Client: The target is an Lrp/AsnC family transcriptional regulator from a Candidatus Bathyarchaeota archaeon: MLSYVLLKVKPGYDRKVLQELSELTQVKEAETVYGEYDLIVKVDIETLDDLDDFVFNTLRKIAGIEKTTTLLTSEILGEETDVTK

The starting nanobody, numbered sequentially along its chain, is: QVQLVESGGGLVQPGGSLRLSCAASGSIAEYYRRGWYRQAPGKQRELVAHIGSKGGTNYADSVKGRFTISRDNAKNTVYLQMNSLKPEDTAVYYCNEEAFTVSFERLTLRLIYESWGQGTQVTVSS

A model of the two together, with the target as the first chain:
């Protein structure tokens, strides 16, 4: 299951965060975005429960990540994580 | 794209040791994760260990403390040292590589390819 996670990264941590992302088998791609967030990260994880665990217990523990928002594609699942919830 | 060749599998008694090798040939990417997965009959393939191009390692809980992944850059080879082997370690072991481009100027990480070896049998039995 492919999903996207938006990351807000503390200034000065961009290189560290990207290096740590490159070591995670769940992370397939990452790139810069404009707006409230700094990076969009493509992840491949089998279930929604495992995705939530990865976000809370792996991504959010990386030093320099301040905020995350998870997006699911409509092609794979009919449900998205809403930032405004 | 790389080609991966595993070697070093075999039959060993419980408590024994084996060292698996995964030699990479072809175009070697600057950024990659190379790891070992295993599949026992009737089970799903599971991650055993991986090492990134910058030296970061990750291990499955079931092998932590017993297995060590390492890399020889001169030979483009990744090793899995398996100590204190148990019958439940019996499986076909596959080498895997995911290769990436990484740009720190643009802050991008992009998958180029994923490659698998043919597998090597490890059997732990009395």
């Amino acid at each position: 299951m492919l999903s996207y996670v938006l990351l807000k990264v503390k200034p000065g941590y961009d290189r560290k965060v990207l290096q740590e992302l490159s070591e995670l088998t769940q992370v397939k791609e990452a790139e810069t975005v404009y707006g409230e967030y700094d990076l969009i990260v493509k992840v491949d994880i089998e279930t929604l429960d495992d995705l939530d665990d990865f976000v809370f217990n792996t991504l959010r523990k990386i030093a320099g990540i301040e905020k995350t928002t998870t997006l699911l594609t409509s092609e794979i699942l009919g449900e998205e994580t809403d930032v405004t919830k | 794209q790389v080609q991966l060749v595993e070697s070093g599998g075999g039959l060993v008694q419980p408590g024994g040791s084996l060292r698996l090798s995964c030699a990479a040939s072809g175009s070697i990417a600057e950024y990659y994760r190379r790891g070992w997965y295993r599949q026992a009959p009737g089970k799903q393939r599971e991650l055993v260990a991986h090492i990134g191009s910058k030296g970061g390692t990750n291990y499955a809980d079931s092998v932590k403390g017993r297995f060590t992944i390492s890399r020889d850059n001169a030979k483009n080879t990744v090793y899995l040292q398996m100590n204190s082997l148990k019958p439940e370690d019996t499986a076909v072991y596959y080498c895997n590589e995911e290769a990436f481009t990484v740009s720190f100027e643009r802050l991008t990480l992009r998958l180029i390819y994923e490659s698998w070896g043919q597998g090597t049998q490890v059997t732990v039995s009395s």

Consultant: Every structure and binding effect here is a computed, presumably plausible estimate, and none is a measurement.

Client: The first trial is F100Y+L109Y, in CDR3. F100 grazes target S22, V27 and K28, while L109 rests against S22, E29 and A30 and forms a backbone hydrogen bond with A30. Any binding benefit?

Consultant: None. It's a large predicted liability, and the starting design remains the incumbent. The binder cannot be placed reliably, so contacts offer no explanation. Tyrosine may be too bulky or polar at 109, but both positions change together.

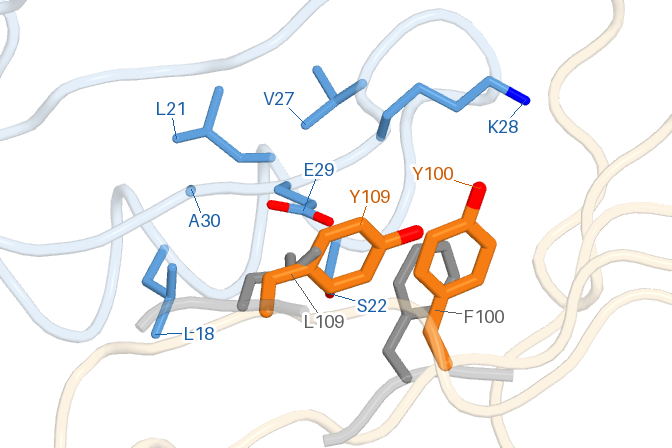
F100Y+L109Y near target L18, S22, V27 and A30, with old side chains gray, new ones orange and target residues blue. Dashes in these pictures mark polar contacts in a single prediction; only those that persist from model to model count as bonds in the text.

Client: Next is K54N+L109F. K54, in CDR2, only brushes target E23, and L109 lies over S22, E29 and A30. Does binding improve on the incumbent?

Consultant: No, predicted binding declines, again without a trustworthy pose. An aromatic ring at 109 is common to both trials, which suggests limited room there.

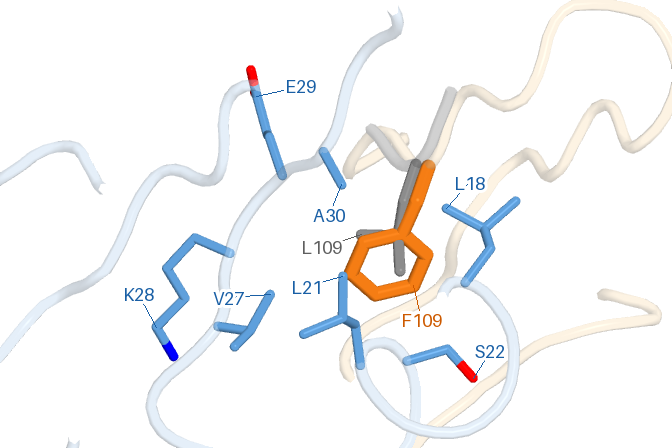
L109F beside target L18, S22, V27 and A30.

Client: Y32D+K54R changes Y32 in CDR1, which has no stable target contact, and the same lightly engaged K54. Improvement or regression?

Consultant: Neither; it is predicted to perform on par and isn't kept. D32 makes no stable contact either. R54 reaches target Q19 and hydrogen-bonds to E23 through its backbone, but extra contacts need not mean a better design.

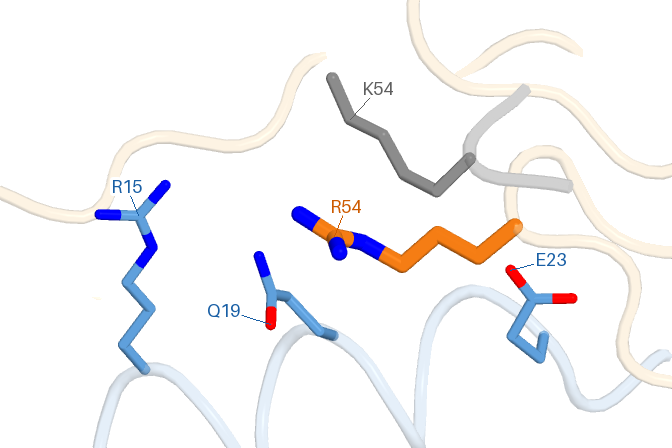
K54R with target R15, Q19 and E23.

Client: T101, in CDR3, has no lasting contact with the target. What is the net effect of T101D?

Consultant: A predicted net gain, making this the incumbent. D101 has no lasting contact either, but the backbones of binder S53 and G55 now hydrogen-bond to target E23, and L47 replaces H50 against target T25. The effect seems indirect, perhaps through loop shape or overall charge.

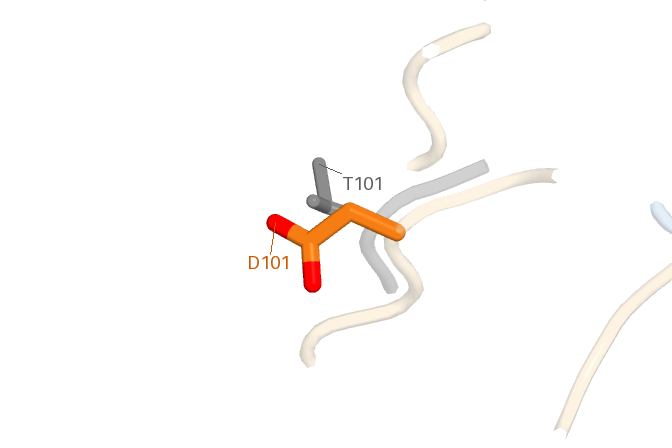
T101D, with no target residue close enough to draw.

Client: Now R33K+G52A. R33, in CDR1, hydrogen-bonds to the backbone of target S22, L24 and V27 and lies against E23 through T25, near the like-charged K28. G52, in CDR2, skims E23. Any benefit?

Consultant: Yes, a predicted benefit, and both changes carry forward. K33 keeps the bonds to L24 and V27 without the close approach to K28, while A52 sits against E23. Lysine suits the backbone oxygens exposed just past the target's helix, and alanine's methyl may fill a small gap. This trial cannot divide the credit.

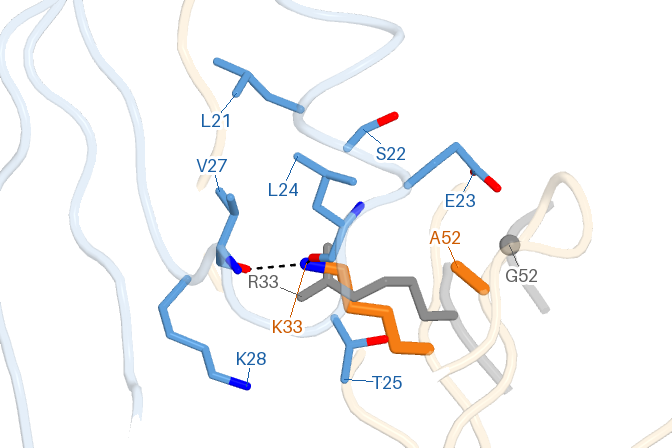
R33K+G52A with the target stretch from L21 to T25, plus V27 and K28.

Client: K54 now leans on target E23 and bonds to it through its backbone, while S103 in CDR3 just reaches L18. Does K54R+S103N improve binding?

Consultant: No, predicted binding is on a par, so the incumbent stays. R54 retains the E23 contacts and adds Q19, and N103 remains marginal. A backbone bond needs no particular side chain, which may explain the tolerance at 54.

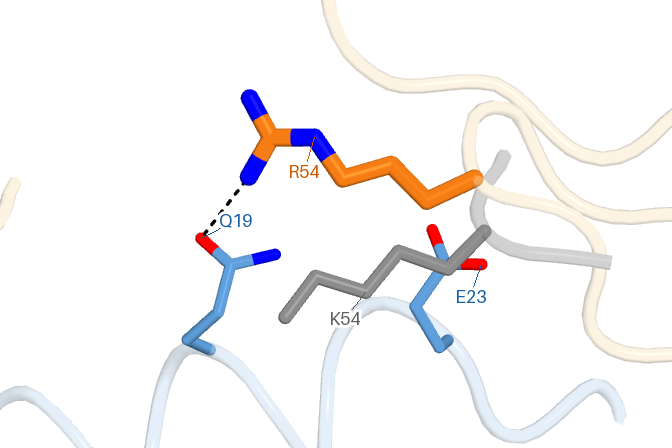
K54R next to target Q19 and E23.

Client: Consider F104Y+L109F. F104 lies on the target helix at R15, L18 and Q19. L109 touches S22, V27, E29 and A30. Is this a step forward or back?

Consultant: A large predicted step back. Y104 keeps the same neighbors, and F109 even adds target K28, but binder V102 loses L18. A ring at 109 may push the loop out of its fit, although the new hydroxyl at 104 could also contribute.

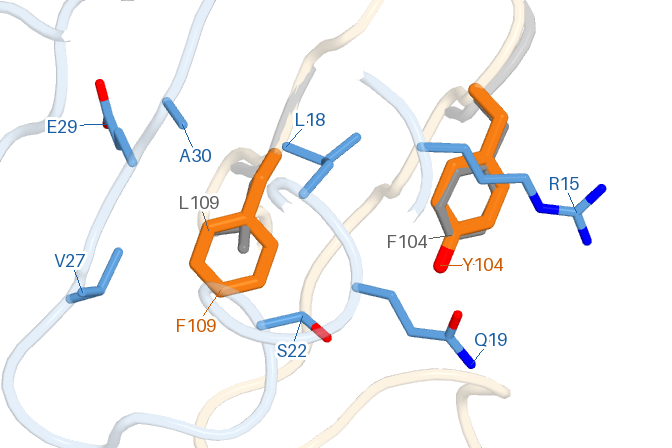
F104Y+L109F against target R15, L18, Q19, S22, V27 and A30.

Client: F100 now rests on target K28, and L109 is still bonded to A30 with its side chain by S22 and V27. What is the net effect of F100L+L109F?

Consultant: A large predicted loss. L100 leaves K28 and only grazes S22. F109 spreads onto target L18, L21 and K28, and binder V102 again loses L18. The ring touches more, yet may be wedging itself into space better suited to leucine.

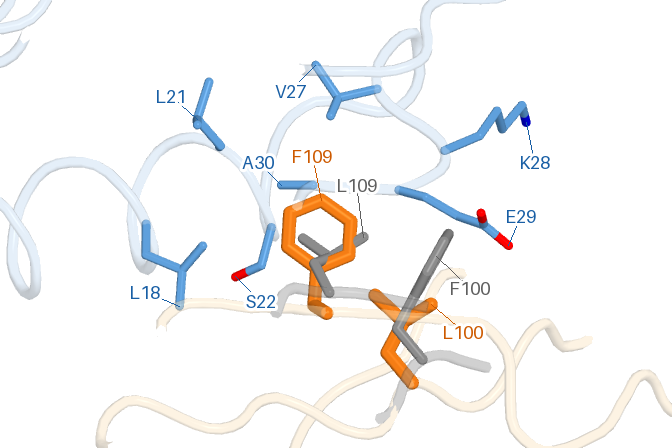
F100L+L109F among target L18, L21, S22, V27 and K28.

Client: F100T+L111H replaces that ring on target K28, along with L111, which is at the fringe of K28 and E29. Any benefit?

Consultant: No benefit and no harm predicted, so it isn't adopted. T100 has no stable contact, and H111 stays peripheral. The ring at 100 appears dispensable, which points further toward 109 as the cause of the earlier losses.

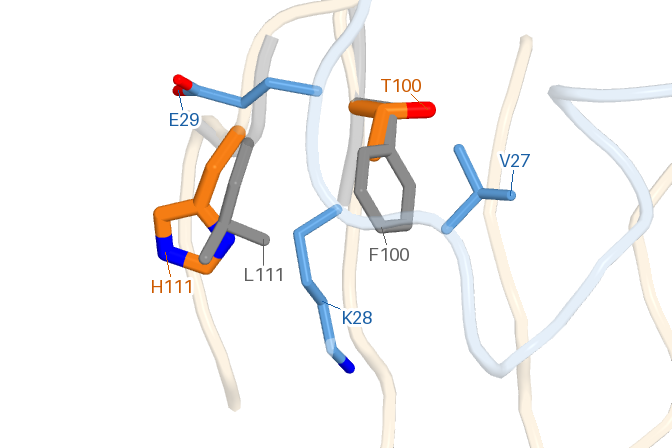
F100T+L111H near target V27, K28 and E29.

Client: K33 bonds to the backbone of target L24 and V27, and E98 in CDR3 forms a salt bridge with K28. Does K33P+E98Q improve on the incumbent?

Consultant: No, predicted binding falls sharply, and no reliable pose emerges. Proline cannot donate lysine's hydrogen bonds and may distort the strand, while glutamine lacks the charge for a salt bridge. Either or both could be responsible.

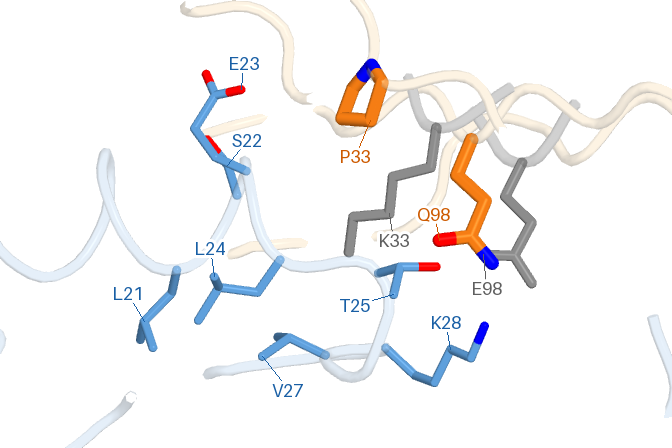
K33P+E98Q with target L24, T25, V27 and K28.

Client: K33S+A52N changes that lysine at target L24, T25 and V27, and the alanine against E23. Improvement or regression?

Consultant: A predicted regression. S33 scarcely reaches T25. N52 bonds to the backbone of E23 and touches T25, but binder K54 loses its bond to E23. Serine is probably too short to replace lysine, and asparagine may crowd CDR2.

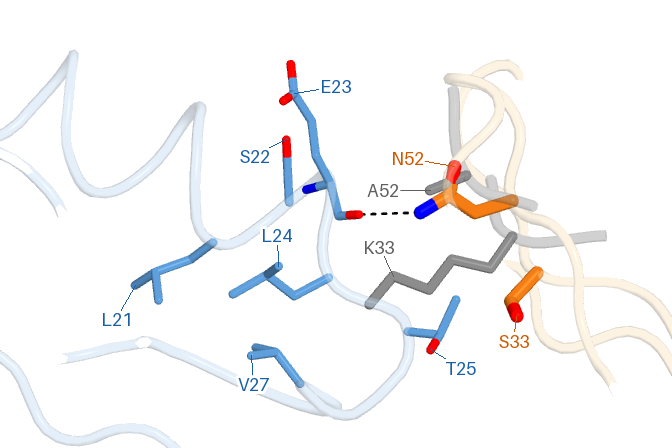
K33S+A52N beside target E23, L24, T25 and V27.

Client: What is the net effect of K33R+K54L, with K33 bonded to target L24 and V27, and K54 to E23?

Consultant: No net effect is predicted, and the incumbent stands. R33 bonds to the backbone of L21, S22, L24 and V27, but again approaches K28, so repulsion may offset the extra bonds. L54 keeps the backbone bond to E23 and touches Q19, suggesting that charge is optional at 54.

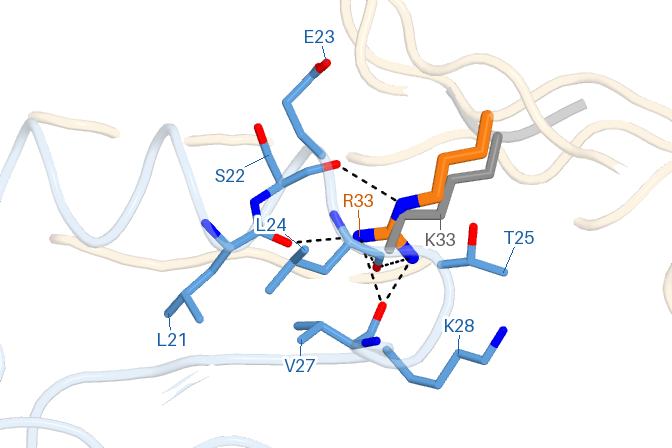
K33R with target L21, S22, L24, V27 and K28.

Client: Y32D+K54R comes up again, on the present incumbent. Y32 still has no stable contact, and K54 holds target E23. Any benefit?

Consultant: Yes, a predicted benefit, and it becomes the incumbent. The contacts don't explain it: D32 adds none, R54 does what lysine did, and binder N58 and L109 lose side-chain contact with target T25 and A30, respectively. The same pair was neutral earlier, so its value seems to depend on the surrounding sequence.

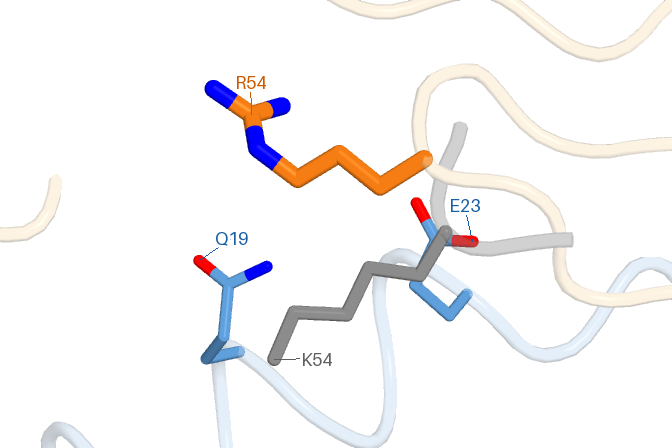
K54R alongside target Q19 and E23.

Client: A52 sits against target E23, and R106 in CDR3 only skims T32. Does A52G+R106T bind better?

Consultant: No, predicted binding declines. G52 retains only a faint touch on E23, and T106 is as peripheral as arginine. Losing the methyl at 52 is the likelier cause, though this pair alone cannot establish it.

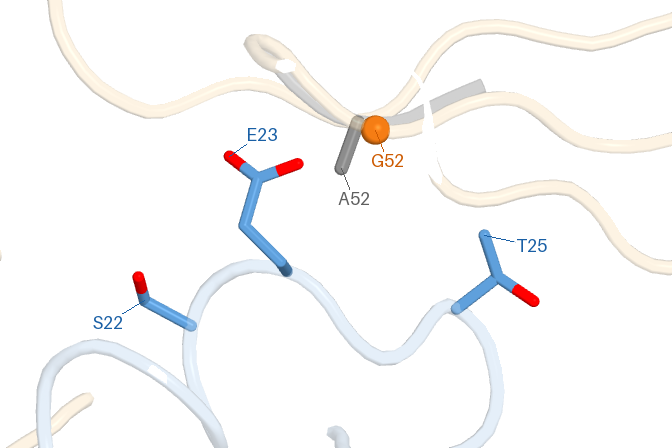
A52G near target S22, E23 and T25.

Client: Y31, in CDR1, lies against target S22. Is Y31V an improvement or a regression?

Consultant: Neither; the prediction is level, and Y31 stays. V31 has no stable contact, while binder L109 trades target E29 for A30. The tyrosine's contact appears to be worth little.

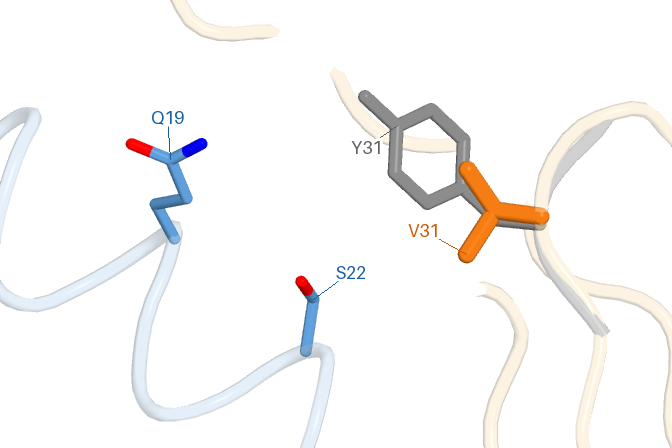
Y31V with target Q19 and S22.

Client: R54 holds target E23, and E98 pairs with K28. What is the net effect of R54K+E98W?

Consultant: A predicted net loss. K54 preserves the E23 contacts, whereas W98 lies against K28 without a salt bridge. The missing charge pair is a plausible cause, but reversing part of the last gain at 54 may matter too.

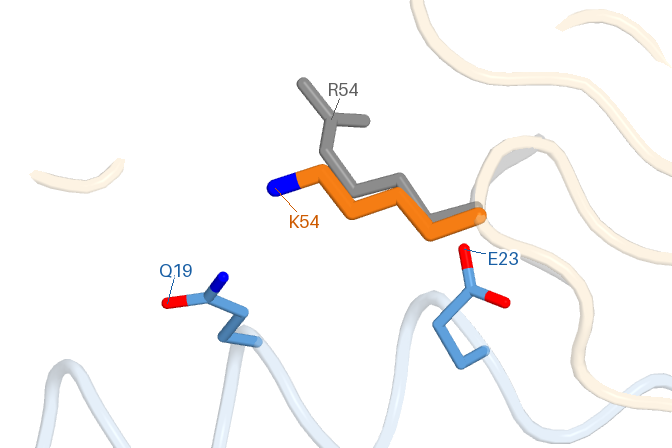
R54K by target Q19 and E23.

Client: L109 touches target S22, V27 and E29, with its backbone bonded to A30. Any benefit from L109Q alone?

Consultant: None. It's a large predicted liability. Q109 has no stable target contact, and even the backbone bond is gone. A polar amide probably fits poorly in this partly hydrophobic spot between helix and strand. This single change shows how much the design depends on position 109.

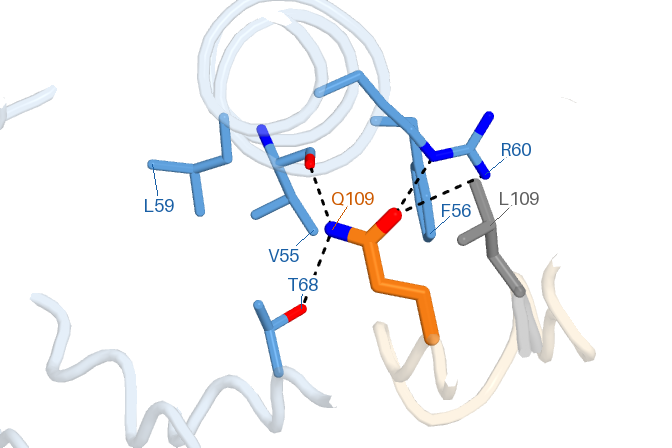
L109Q with the old binder overlaid on the new pose, near target V55, F56, L59, R60 and T68.

Client: R106 makes only glancing contact with target T32. Does R106T alone improve binding?

Consultant: No, predicted binding is on a par, and the incumbent stays. T106 is equally marginal. Since this change is neutral on the same incumbent, the loss with A52G+R106T most likely comes from removing the alanine.

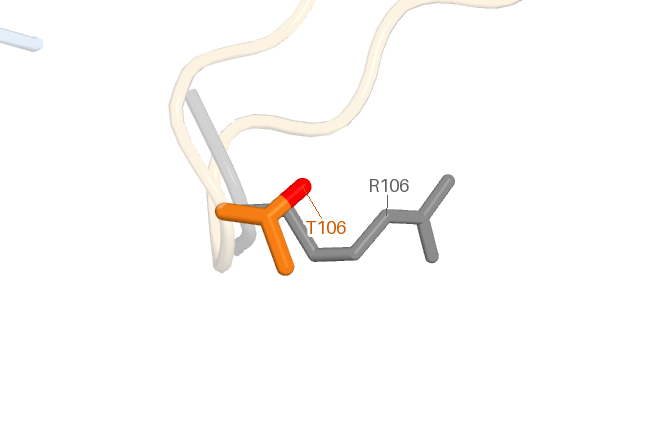
R106T, with no target residue near enough to draw.

Client: Which design is best overall?

Consultant: The one carrying Y32D+R33K+G52A+K54R+T101D: QVQLVESGGGLVQPGGSLRLSCAASGSIAEYDKRGWYRQAPGKQRELVAHIASRGGTNYADSVKGRFTISRDNAKNTVYLQMNSLKPEDTAVYYCNEEAFDVSFERLTLRLIYESWGQGTQVTVSS

It is predicted to bind far better than the starting design, with moderate confidence in the modelled interface.

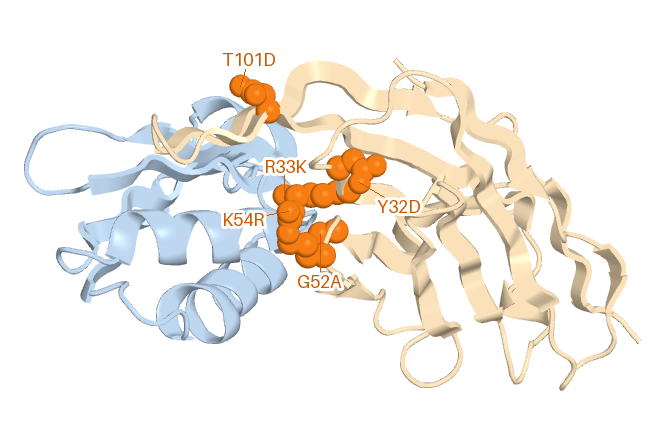
The final complex, with the target pale blue, the binder pale orange and side chains that differ from the start as orange spheres.

Client: What does this target want from a binder?

Consultant: The predictions favor a CDR3 that runs along the target's strand, bonding backbone to backbone from binder 109 to A30 and from 111 to K28. Leucine is favored at 109, against target S22, V27 and E29. Binder F104 covers the helix at R15, L18 and Q19, though it is never varied alone.

They also favor a long, positive hydrogen-bond donor at binder 33, lysine or arginine, for the backbone of target L24 and V27, and glutamate at 98 opposite K28. Alanine at 52 fits against target E23, which the backbone of binder 54 to 56 holds with hydrogen bonds. Aspartate at 101 and the pairing of D32 with R54 are favored for reasons the contacts leave unclear. Binder positions 31, 100, 103, 106 and 111 tolerate some variation.

The changes to avoid are glutamine at 109 and, most likely, glycine at 52. Aromatic rings at 109, proline or serine at 33, and uncharged residues at 98 are also disfavored, though that evidence comes only from paired changes.